Editing an antibody Fv against a recombinase-like domain-containing protein

The target was a recombinase-like domain-containing protein from Alphaproteobacteria.

Target sequence: MKKPFIPYNETHQTRCREPDPYENLIGDALEAAFARGATTLGGILPVLVERDIPAPDGGAWSEASLAAELARLAA

Starting Fv, numbered sequentially along each chain: VH: EVQLVESGGGLVQPGGSLRLSCAASGFTFRLAIIHWVRQAPGKGLEWVASIFPVFGLTSYADSVKGRFTISADTSKNTAYLQMNSLRAEDTAVYYCARQQLTVGDDDDDTEALSYWGQGTLVTVSS VL: DIQMTQSPSSLSASVGDRVTITCRASQSIGDELAWYQQKPGKAPKLLIYSASSLQSGVPSRFSGSRSGTDFTLTISSLQPEDFATYYCQQYDSYTTFGQGTKVEIK

A model of the two together, with the target as the first chain:
């Protein structure tokens, strides 16, 4: 069974929800990007596009929307 | 103010191990990417490894894969570089540096390495 | 693997001279290139990011430009404090530095 992508948060929260399949797709893409050495928004974004993962609103990614989504997932 | 402080360098024999620390302050550590970059005496800069602490994602240079492990403890705002099977060519000053993930018009909103530590010297004597 | 070929490896110039340092990437990296200054015994200092954006606190005599995979750092009027080694860095994939350019002031 594939490990769910759950951002690590030690300080103030208990994780109580089931993994979101969309968030798992994002996590897999991030892992793939880092595995090929791509650590910037401009390097991560093509990996999402290659995997046909849409932005959260269903549209195309921008670097701004990717930055916002990474901040949301890190919360 | 942003600060990065490396520690743990020293003299070690070939085949030995060391663990470097990069203590960070003045920014949200878990949301940054931390890089280790080394510089052999009289030589240029060489990227070693990167970590994105909040997601636990890592990347390594081919020259250190299988020997070095980067990690982070977000409760201590500290990144680590565990160096095993050390070789003479690993002798260098090791810097940690911070990258952000950002789109900004602001000079603090760059994904380049805007903040560096002072470095810690690792000497692998044969 | 993206290789960065930096030239020249060293140069000597007089105060007031215009100095140009180049880096060539082995493949397209867009604008994901930075320039750093390093003085002896010190950590590198970011000068330019995104190929041409000047970092805060860096004097305006420093500028960066791009033509395809060729990148240029220019110091328009060299000052005594600009004695240093300069590195380019691509950060598109696996972060690669150029070999460095030592600038000596005569």
């Amino acid at each position: 069974m594939k490990k769910p992508f759950i951002p690590y948060n030690e300080t103030h929260q208990t994780r109580c929800r089931e993994p979101d399949p969309y968030e798992n797709l994002i996590g897999d893409a991030l892992e793939a990007a880092f595995a090929r050495g791509a650590t910037t928004l401009g390097g991560i974004l093509p990996v999402l596009v290659e995997r046909d993962i849409p932005a959260p609103d269903g549209g195309a990614w921008s670097e701004a929307s990717l930055a916002a989504e990474l901040a949301r997932l890190a919360a | 103010e942003v600060q990065l402080v490396e520690s743990g360098g020293g003299l070690v024999q070939p085949g030995g191990s060391l663990r470097l620390s990069c203590a960070a302050s003045g920014f949200t550590f878990r949301l940054a990417i931390i890089h280790w970059v080394r510089q052999a005496p009289g030589k240029g800069l060489e990227w070693v490894a990167s970590i994105f602490p909040v997601f636990g994602l890592t990347s390594y240079a081919d020259s250190v894969k299988g020997r070095f492990t980067i990690s982070a403890d977000t409760s201590k705002n500290t990144a680590y570089l565990q160096m095993n099977s050390l070789r003479a060519e690993d002798t260098a000053v090791y810097y940690c540096a911070r990258q952000q993930l950002t789109v900004g018009d602001d000079d603090d909103d760059t994904e380049a390495l805007s903040y560096w530590g002072q470095g810690t010297l690792v000497t692998v004597s044969s | 693997d993206i290789q960065m070929t930096q030239s020249p490896s060293s140069l000597s110039a007089s105060v007031g001279d215009r100095v140009t340092i180049t880096c060539r990437a082995s493949q397209s990296i867009g604008d994901e290139l930075a320039w750093y200054q390093q003085k002896p015994g010190k950590a590198p200092k970011l000068l330019i990011y995104s190929a041409s954006s000047l970092q805060s606190g860096v004097p305006s005599r420093f500028s960066g430009s791009r033509s395809g995979t060729d990148f240029t750092l220019t110091i328009s009027s060299l000052q005594p404090e600009d004695f240093a080694t300069y590195y380019c860095q691509q950060y598109d994939s696996y972060t690669t530095f150029g070999q460095g350019t030592k600038v000596e002031i005569k």

All structures here were computed models of the complex, and all binding outcomes were predictions drawn from them, not measurements.

The first variant carried heavy-chain L57N, in CDR-H2, and the short version was likely no change in binding. The leucine had rested against target L30, E31 and F34, along one face of a helix. Asparagine kept L30 and F34 and let go of E31. Since a polar side chain of similar size did about as well, leucine's hydrophobic bulk probably offered little net benefit here. The edit was not kept.

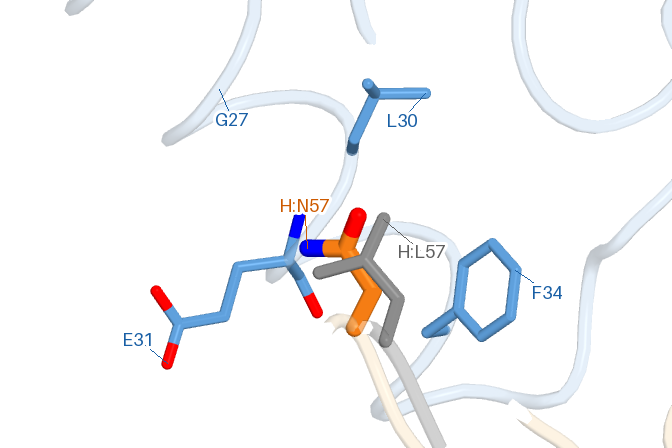
Heavy-chain L57N, with the old side chain in gray, the new one in orange, and target G27, L30, E31 and F34 in blue. In every panel, a dashed line is a polar contact in that particular model; some don't hold up in repeat predictions, and the text doesn't count them.

With heavy-chain E111D, in CDR-H3, predicted affinity held steady. Like glutamate, aspartate lay against target T40 and L41 and hydrogen-bonded to the L41 backbone. It also remained close to target E63, so shortening the side chain did not separate the two negative charges. Contacts elsewhere were both gained and lost, and the starting design stayed in place.

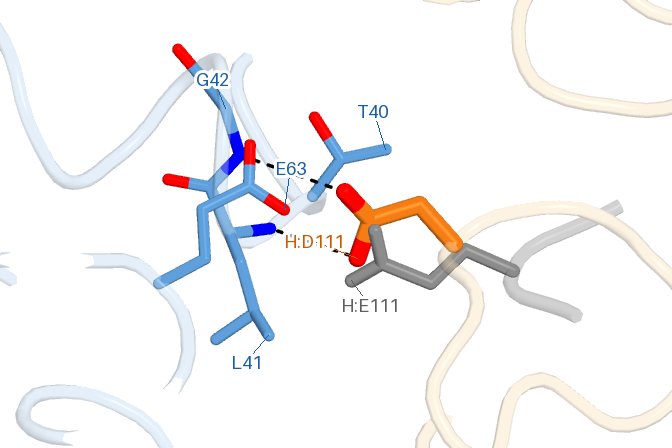
Heavy-chain E111D beside target T40, L41, G42 and E63.

The heavy-chain T102S change, also in CDR-H3, was predicted to help binding. Threonine had only grazed target L41, and serine made no consistent contact with the target. Elsewhere, heavy-chain L31 settled against target L70 and A71, while heavy-chain R30 lost its hydrogen bond to the backbone of target A74. Removing the methyl group may have let the loops seat differently, but the contacts of the edited residue did not explain the gain. This variant became the best design so far.

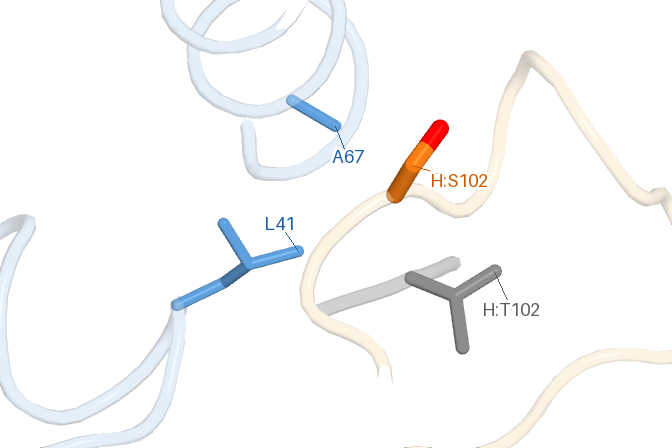
Heavy-chain T102S with target L41 and A67.

For heavy-chain L31W, in CDR-H1, the verdict was likely worse binding. Tryptophan covered target L70 and A71, as leucine had, and extended to A74. Meanwhile heavy-chain F55 lost its own contact with A74, and heavy-chain V103 picked up target A71. The large indole may have crowded a neighboring loop off this helix, so that its longer reach came at a cost. Leucine was retained.

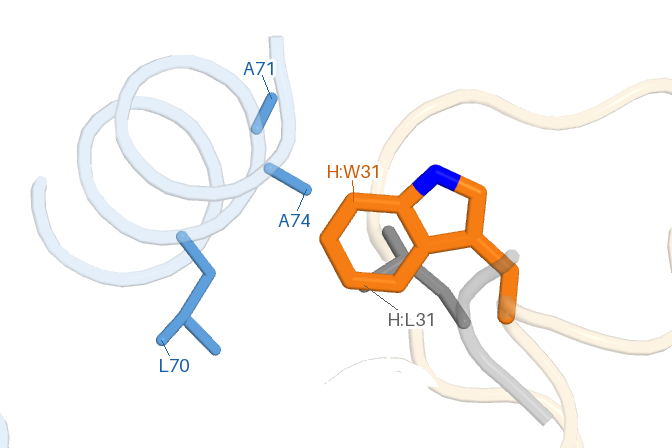
Heavy-chain L31W with target L70, A71 and A74, the old binder laid onto the new pose.

When CDR-H2 was modified through heavy-chain V54L, predicted affinity rose. Valine had reached only target A74, whereas leucine touched both L73 and A74. Next door, heavy-chain F55 left those two residues and met target I26. Heavy-chain F52 gained target L30, and heavy-chain R30 recovered its bond to the A74 backbone, although heavy-chain S59 lost its bond to the backbone of target F34. The longer side chain plausibly filled the hydrophobic surface at the end of the target's C-terminal helix more fully. V54L joined T102S in the best design so far.

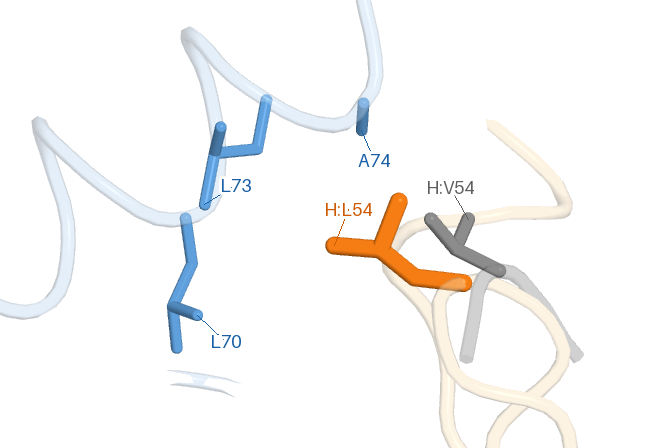
Heavy-chain V54L with target L70, L73 and A74, the old binder superposed on the new pose.

The heavy-chain V103P change, in CDR-H3, was neutral for predicted binding. Valine had contacted target E63 and A64. Proline added L41 and A67, and the backbone of heavy-chain G104 formed a hydrogen bond to E63. However, heavy-chain L101 came away from target L70, and light-chain E32 lost its hydrogen bond to target T40. These losses may have offset the local gains, and valine stayed.

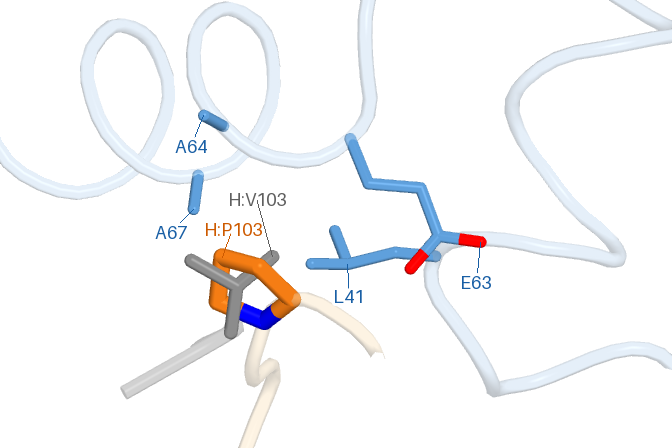
Heavy-chain V103P among target L41, E63, A64 and A67.

Heavy-chain L57A, in short, gave likely better binding. Despite its size, alanine touched the same target residues as leucine: L30, E31 and F34. Nearby, heavy-chain S59 closed onto F34 and regained its hydrogen bond to that backbone, and heavy-chain F52 reached target L70. Hydrogen bonds from heavy-chain Q99 to the target T39 side chain and from light-chain S93 to the target R36 backbone were lost. A small residue probably let CDR-H2 sit closer to the helix, which would also fit the earlier lack of gain from the bulkier asparagine. L57A was carried forward with T102S and V54L.

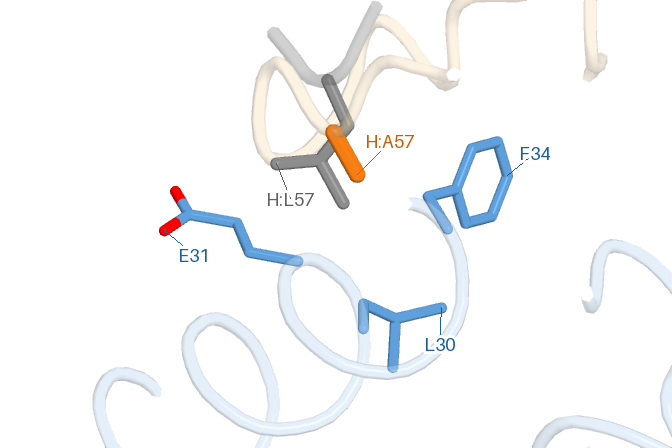
Heavy-chain L57A facing target L30, E31 and F34.

After heavy-chain F52L, in CDR-H2, computed affinity stayed about level. The ring had spanned target L30, F34 and L70, and leucine held only the first two. Heavy-chain L101 also lost target I44 and L70. An aliphatic side chain apparently sufficed against L30 and F34, but it brought no advantage, and phenylalanine remained.

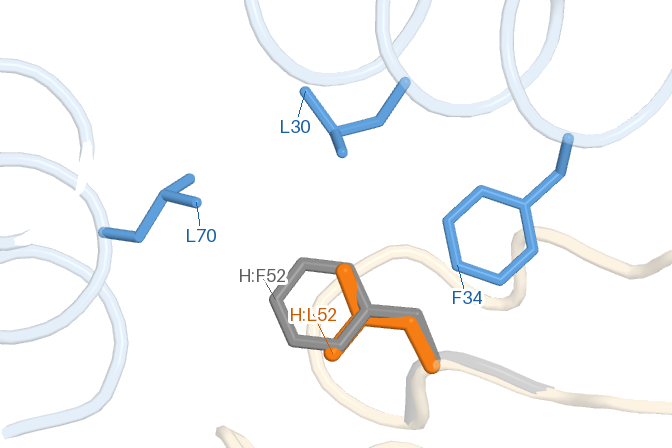
Heavy-chain F52L with target L30, F34 and L70.

The light-chain E32H change, in CDR-L1, made no clear difference to predicted binding. Glutamate had both touched target T40 and hydrogen-bonded to it. Histidine kept the contact without the bond, and heavy-chain L101 slipped off target L70. The bond to T40 thus seemed to contribute little, as often happens when water can compete for the same groups. The edit was set aside.

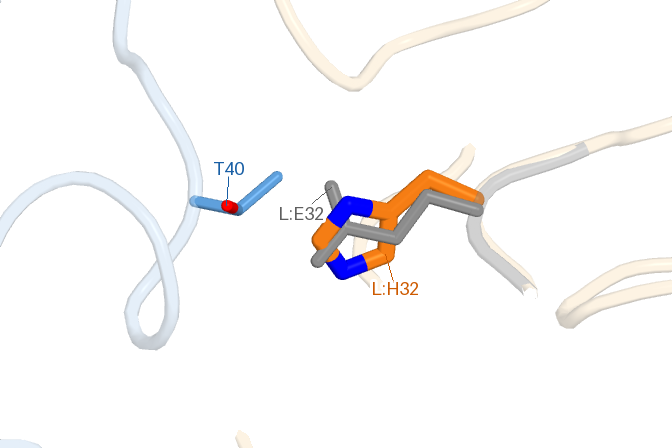
Light-chain E32H next to target T40.

For light-chain Y91T, in CDR-L3, the short answer was likely no change in binding. Tyrosine had leaned on target T40, which the smaller threonine hardly reached. Light-chain S93 regained its hydrogen bond to the target R36 backbone. Either that compensated or the ring's contact had been worth little. The best design so far kept its tyrosine.

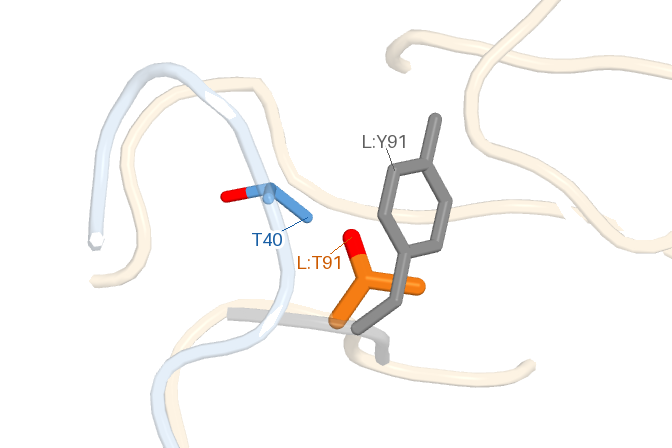
Light-chain Y91T next to target T40.

With light-chain S93R, in the same loop, expected affinity held steady. Serine had only brushed target R36 and G37, and arginine, for all its length, did no more. Heavy-chain L101 lost target I44 and L70 with no evident penalty. The new positive charge found no partner on the target, and the edit was dropped.

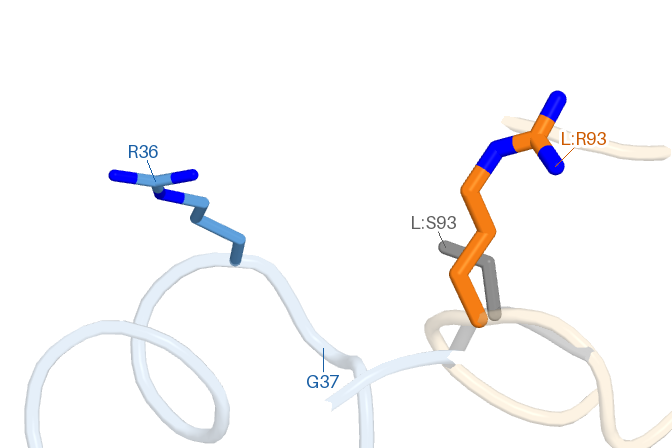
Light-chain S93R near target R36 and G37.

The light-chain Y94F change, again in CDR-L3, was predicted to be neutral. Removing the hydroxyl removed a hydrogen bond to the backbone of target A35. The ring still lay over target R36 and G37, and the backbone-to-backbone bond with G37 survived. Light-chain S93 bonded to the R36 backbone, while heavy-chain L101 lost target I44 and L70. The hydroxyl looked dispensable, but with nothing gained, tyrosine stayed.

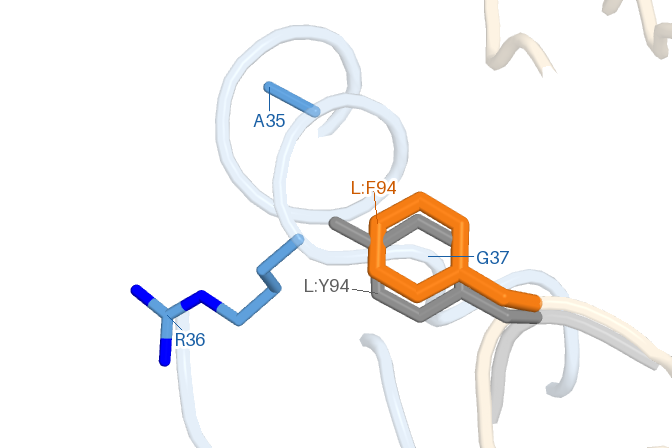
Light-chain Y94F with target A35, R36 and G37.

Light-chain S93E came down to likely no change in binding. Glutamate skimmed target R36 and G37 just as serine had, and no other contacts shifted. With serine, arginine and glutamate all faring alike, this position appeared too peripheral for its charge to matter. Serine was retained.

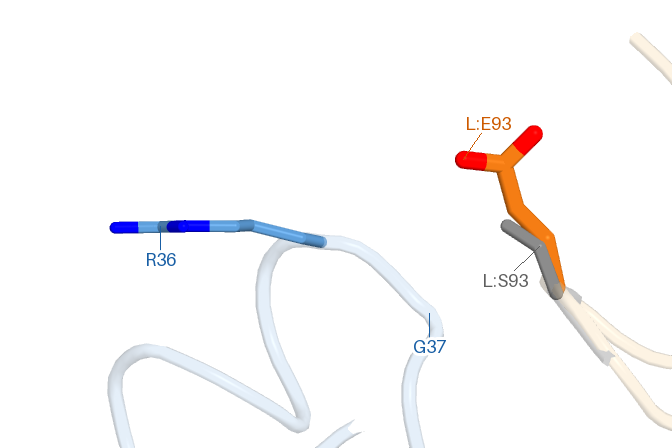
Light-chain S93E near target R36 and G37.

When CDR-H3 was modified through heavy-chain L101F, modeled affinity stayed about the same. Leucine had nestled among target T40, L41, I44 and L70. Phenylalanine kept the hydrophobic partners and gave up T40. Heavy-chain E111 was no longer close to the like charge of target E63, and light-chain E32 lost its packing against T40. The patch seemed to accept either hydrophobic shape, and leucine remained.

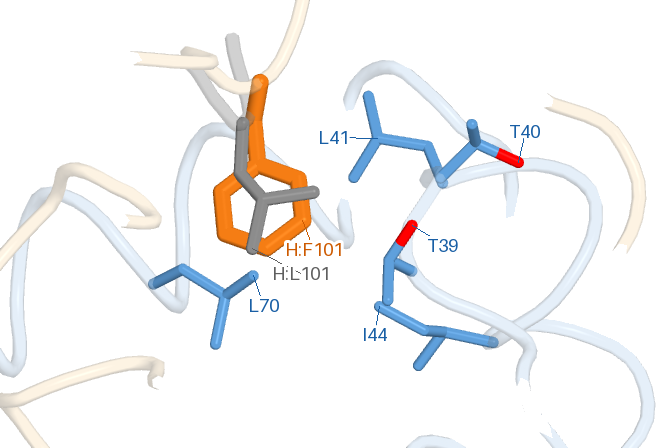
Heavy-chain L101F among target T39, T40, L41, I44 and L70.

The heavy-chain V103L change neither helped nor hurt predicted binding. In the best design so far, valine touched only target E63, and leucine added L41 and A64 without disturbing other contacts. As with proline, covering more of the target from this position brought no benefit, perhaps because the added contacts were shallow. The edit was not adopted.

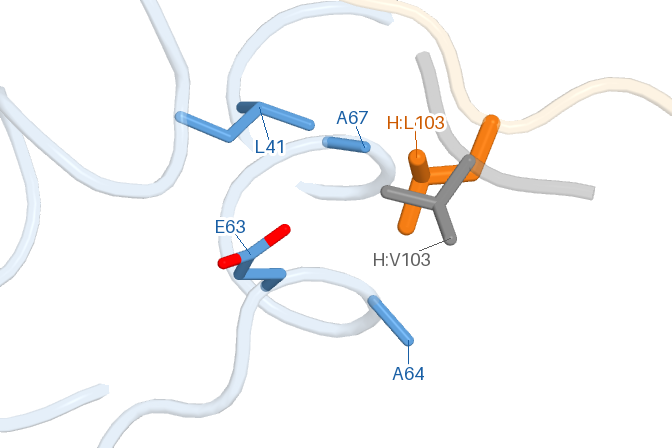
Heavy-chain V103L among target L41, E63, A64 and A67.

For heavy-chain L54I, in CDR-H2, the upshot was likely worse binding. Leucine had contacted target L73 and A74, but isoleucine reached only A74. Heavy-chain F55 picked up target L70 and L73, while heavy-chain L31 and L101 both lost L70 and light-chain E32 no longer packed against target T40. Isoleucine branches at the beta carbon, like the original valine, and both missed L73. That suggested the site favored leucine's more distant branch point, since isoleucine has essentially the same volume. Leucine was kept.

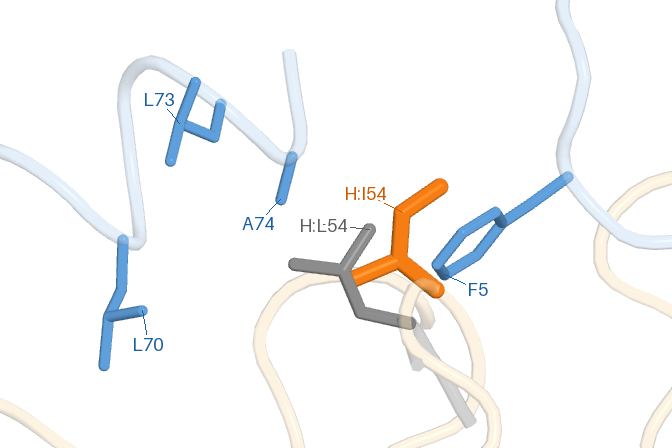
Heavy-chain L54I with target F5, L70, L73 and A74.

With light-chain Y91R, predicted affinity held steady. Arginine made only glancing contact with target T40, where tyrosine had rested, and nothing else changed. No new bond appeared in compensation, which strengthened the inference from threonine that the ring's contact mattered little. The edit was not carried forward.

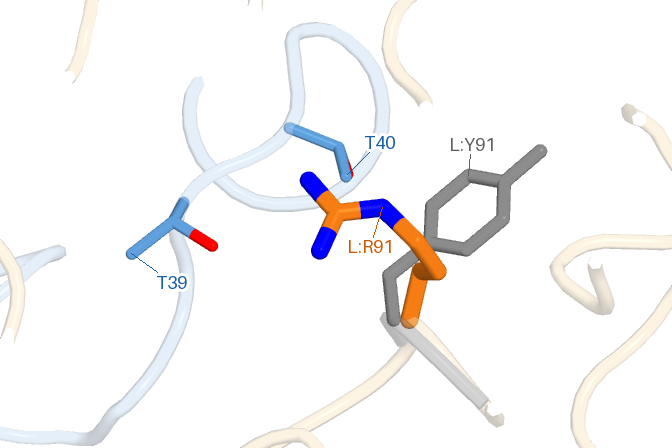
Light-chain Y91R beside target T39 and T40.

The heavy-chain L31A change, in CDR-H1, was neutral for predicted binding. Leucine had lain along target L70, A71 and A74, whereas alanine merely grazed A74. Losing those contacts was tolerated where tryptophan had not been, so excess bulk seemed the greater risk at this position. It also cast doubt on the leucine's new contacts as the reason for the earlier gain from heavy-chain T102S. Leucine stayed.

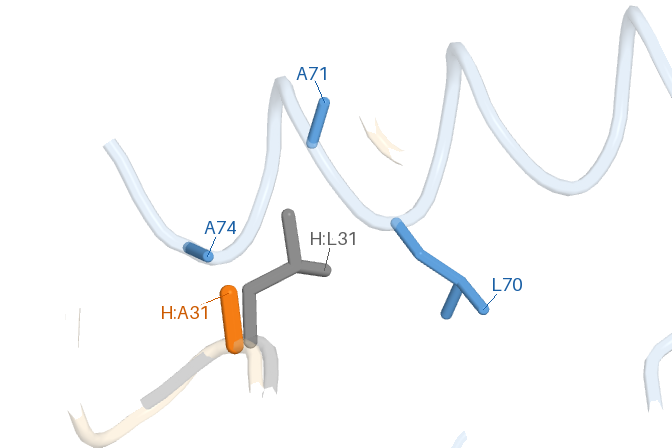
Heavy-chain L31A with target L70, A71 and A74.

The best design overall carried heavy-chain V54L, L57A and T102S, with the light chain unchanged. It was predicted to bind far better than the starting design, and its interface was modeled with confidence.

Final sequence: VH: EVQLVESGGGLVQPGGSLRLSCAASGFTFRLAIIHWVRQAPGKGLEWVASIFPLFGATSYADSVKGRFTISADTSKNTAYLQMNSLRAEDTAVYYCARQQLSVGDDDDDTEALSYWGQGTLVTVSS VL: DIQMTQSPSSLSASVGDRVTITCRASQSIGDELAWYQQKPGKAPKLLIYSASSLQSGVPSRFSGSRSGTDFTLTISSLQPEDFATYYCQQYDSYTTFGQGTKVEIK

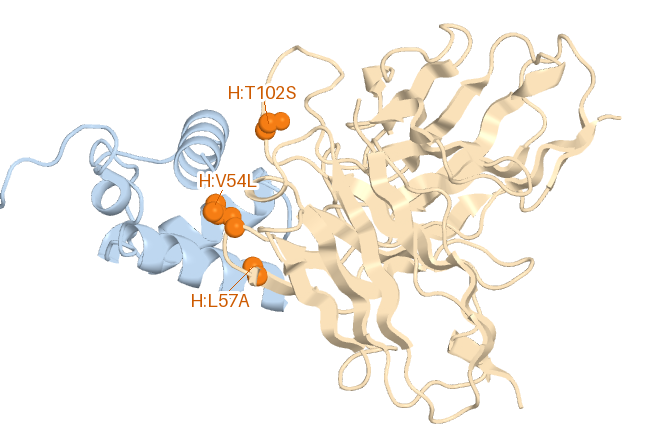
The whole final complex, with the target in pale blue, the binder in pale orange, and the side chains that differ from the start as orange spheres.

Taken together, the predictions favored a binder that fitted hydrophobic heavy-chain residues closely against the target's helices. Heavy-chain F52, L54, F55 and A57 covered the surface around target I26, L30, F34, L70, L73 and A74, with heavy-chain I33 also on F34 and heavy-chain L101 against target L41, I44 and L70. The clearest heavy-chain preferences were leucine at 54, where it reached target L73, a small alanine at 57, and serine over threonine at 102, for reasons the contacts left open. Heavy-chain positions 52 and 101 each accepted leucine or phenylalanine.

Around that core, heavy-chain R30, S59, Q99 and E111 hydrogen-bonded to the target backbone at A74, F34, T39 and L41, respectively, and light-chain Y94 paired its backbone with target G37, although no variant isolated the worth of those bonds. Light-chain positions 32, 91, 93 and 94 tolerated every side chain tried without improving, and extra contact from heavy-chain 103 earned nothing. What the predictions argued against was a beta-branched residue at heavy-chain 54 and one as bulky as tryptophan at heavy-chain 31, both facing the target's C-terminal helix.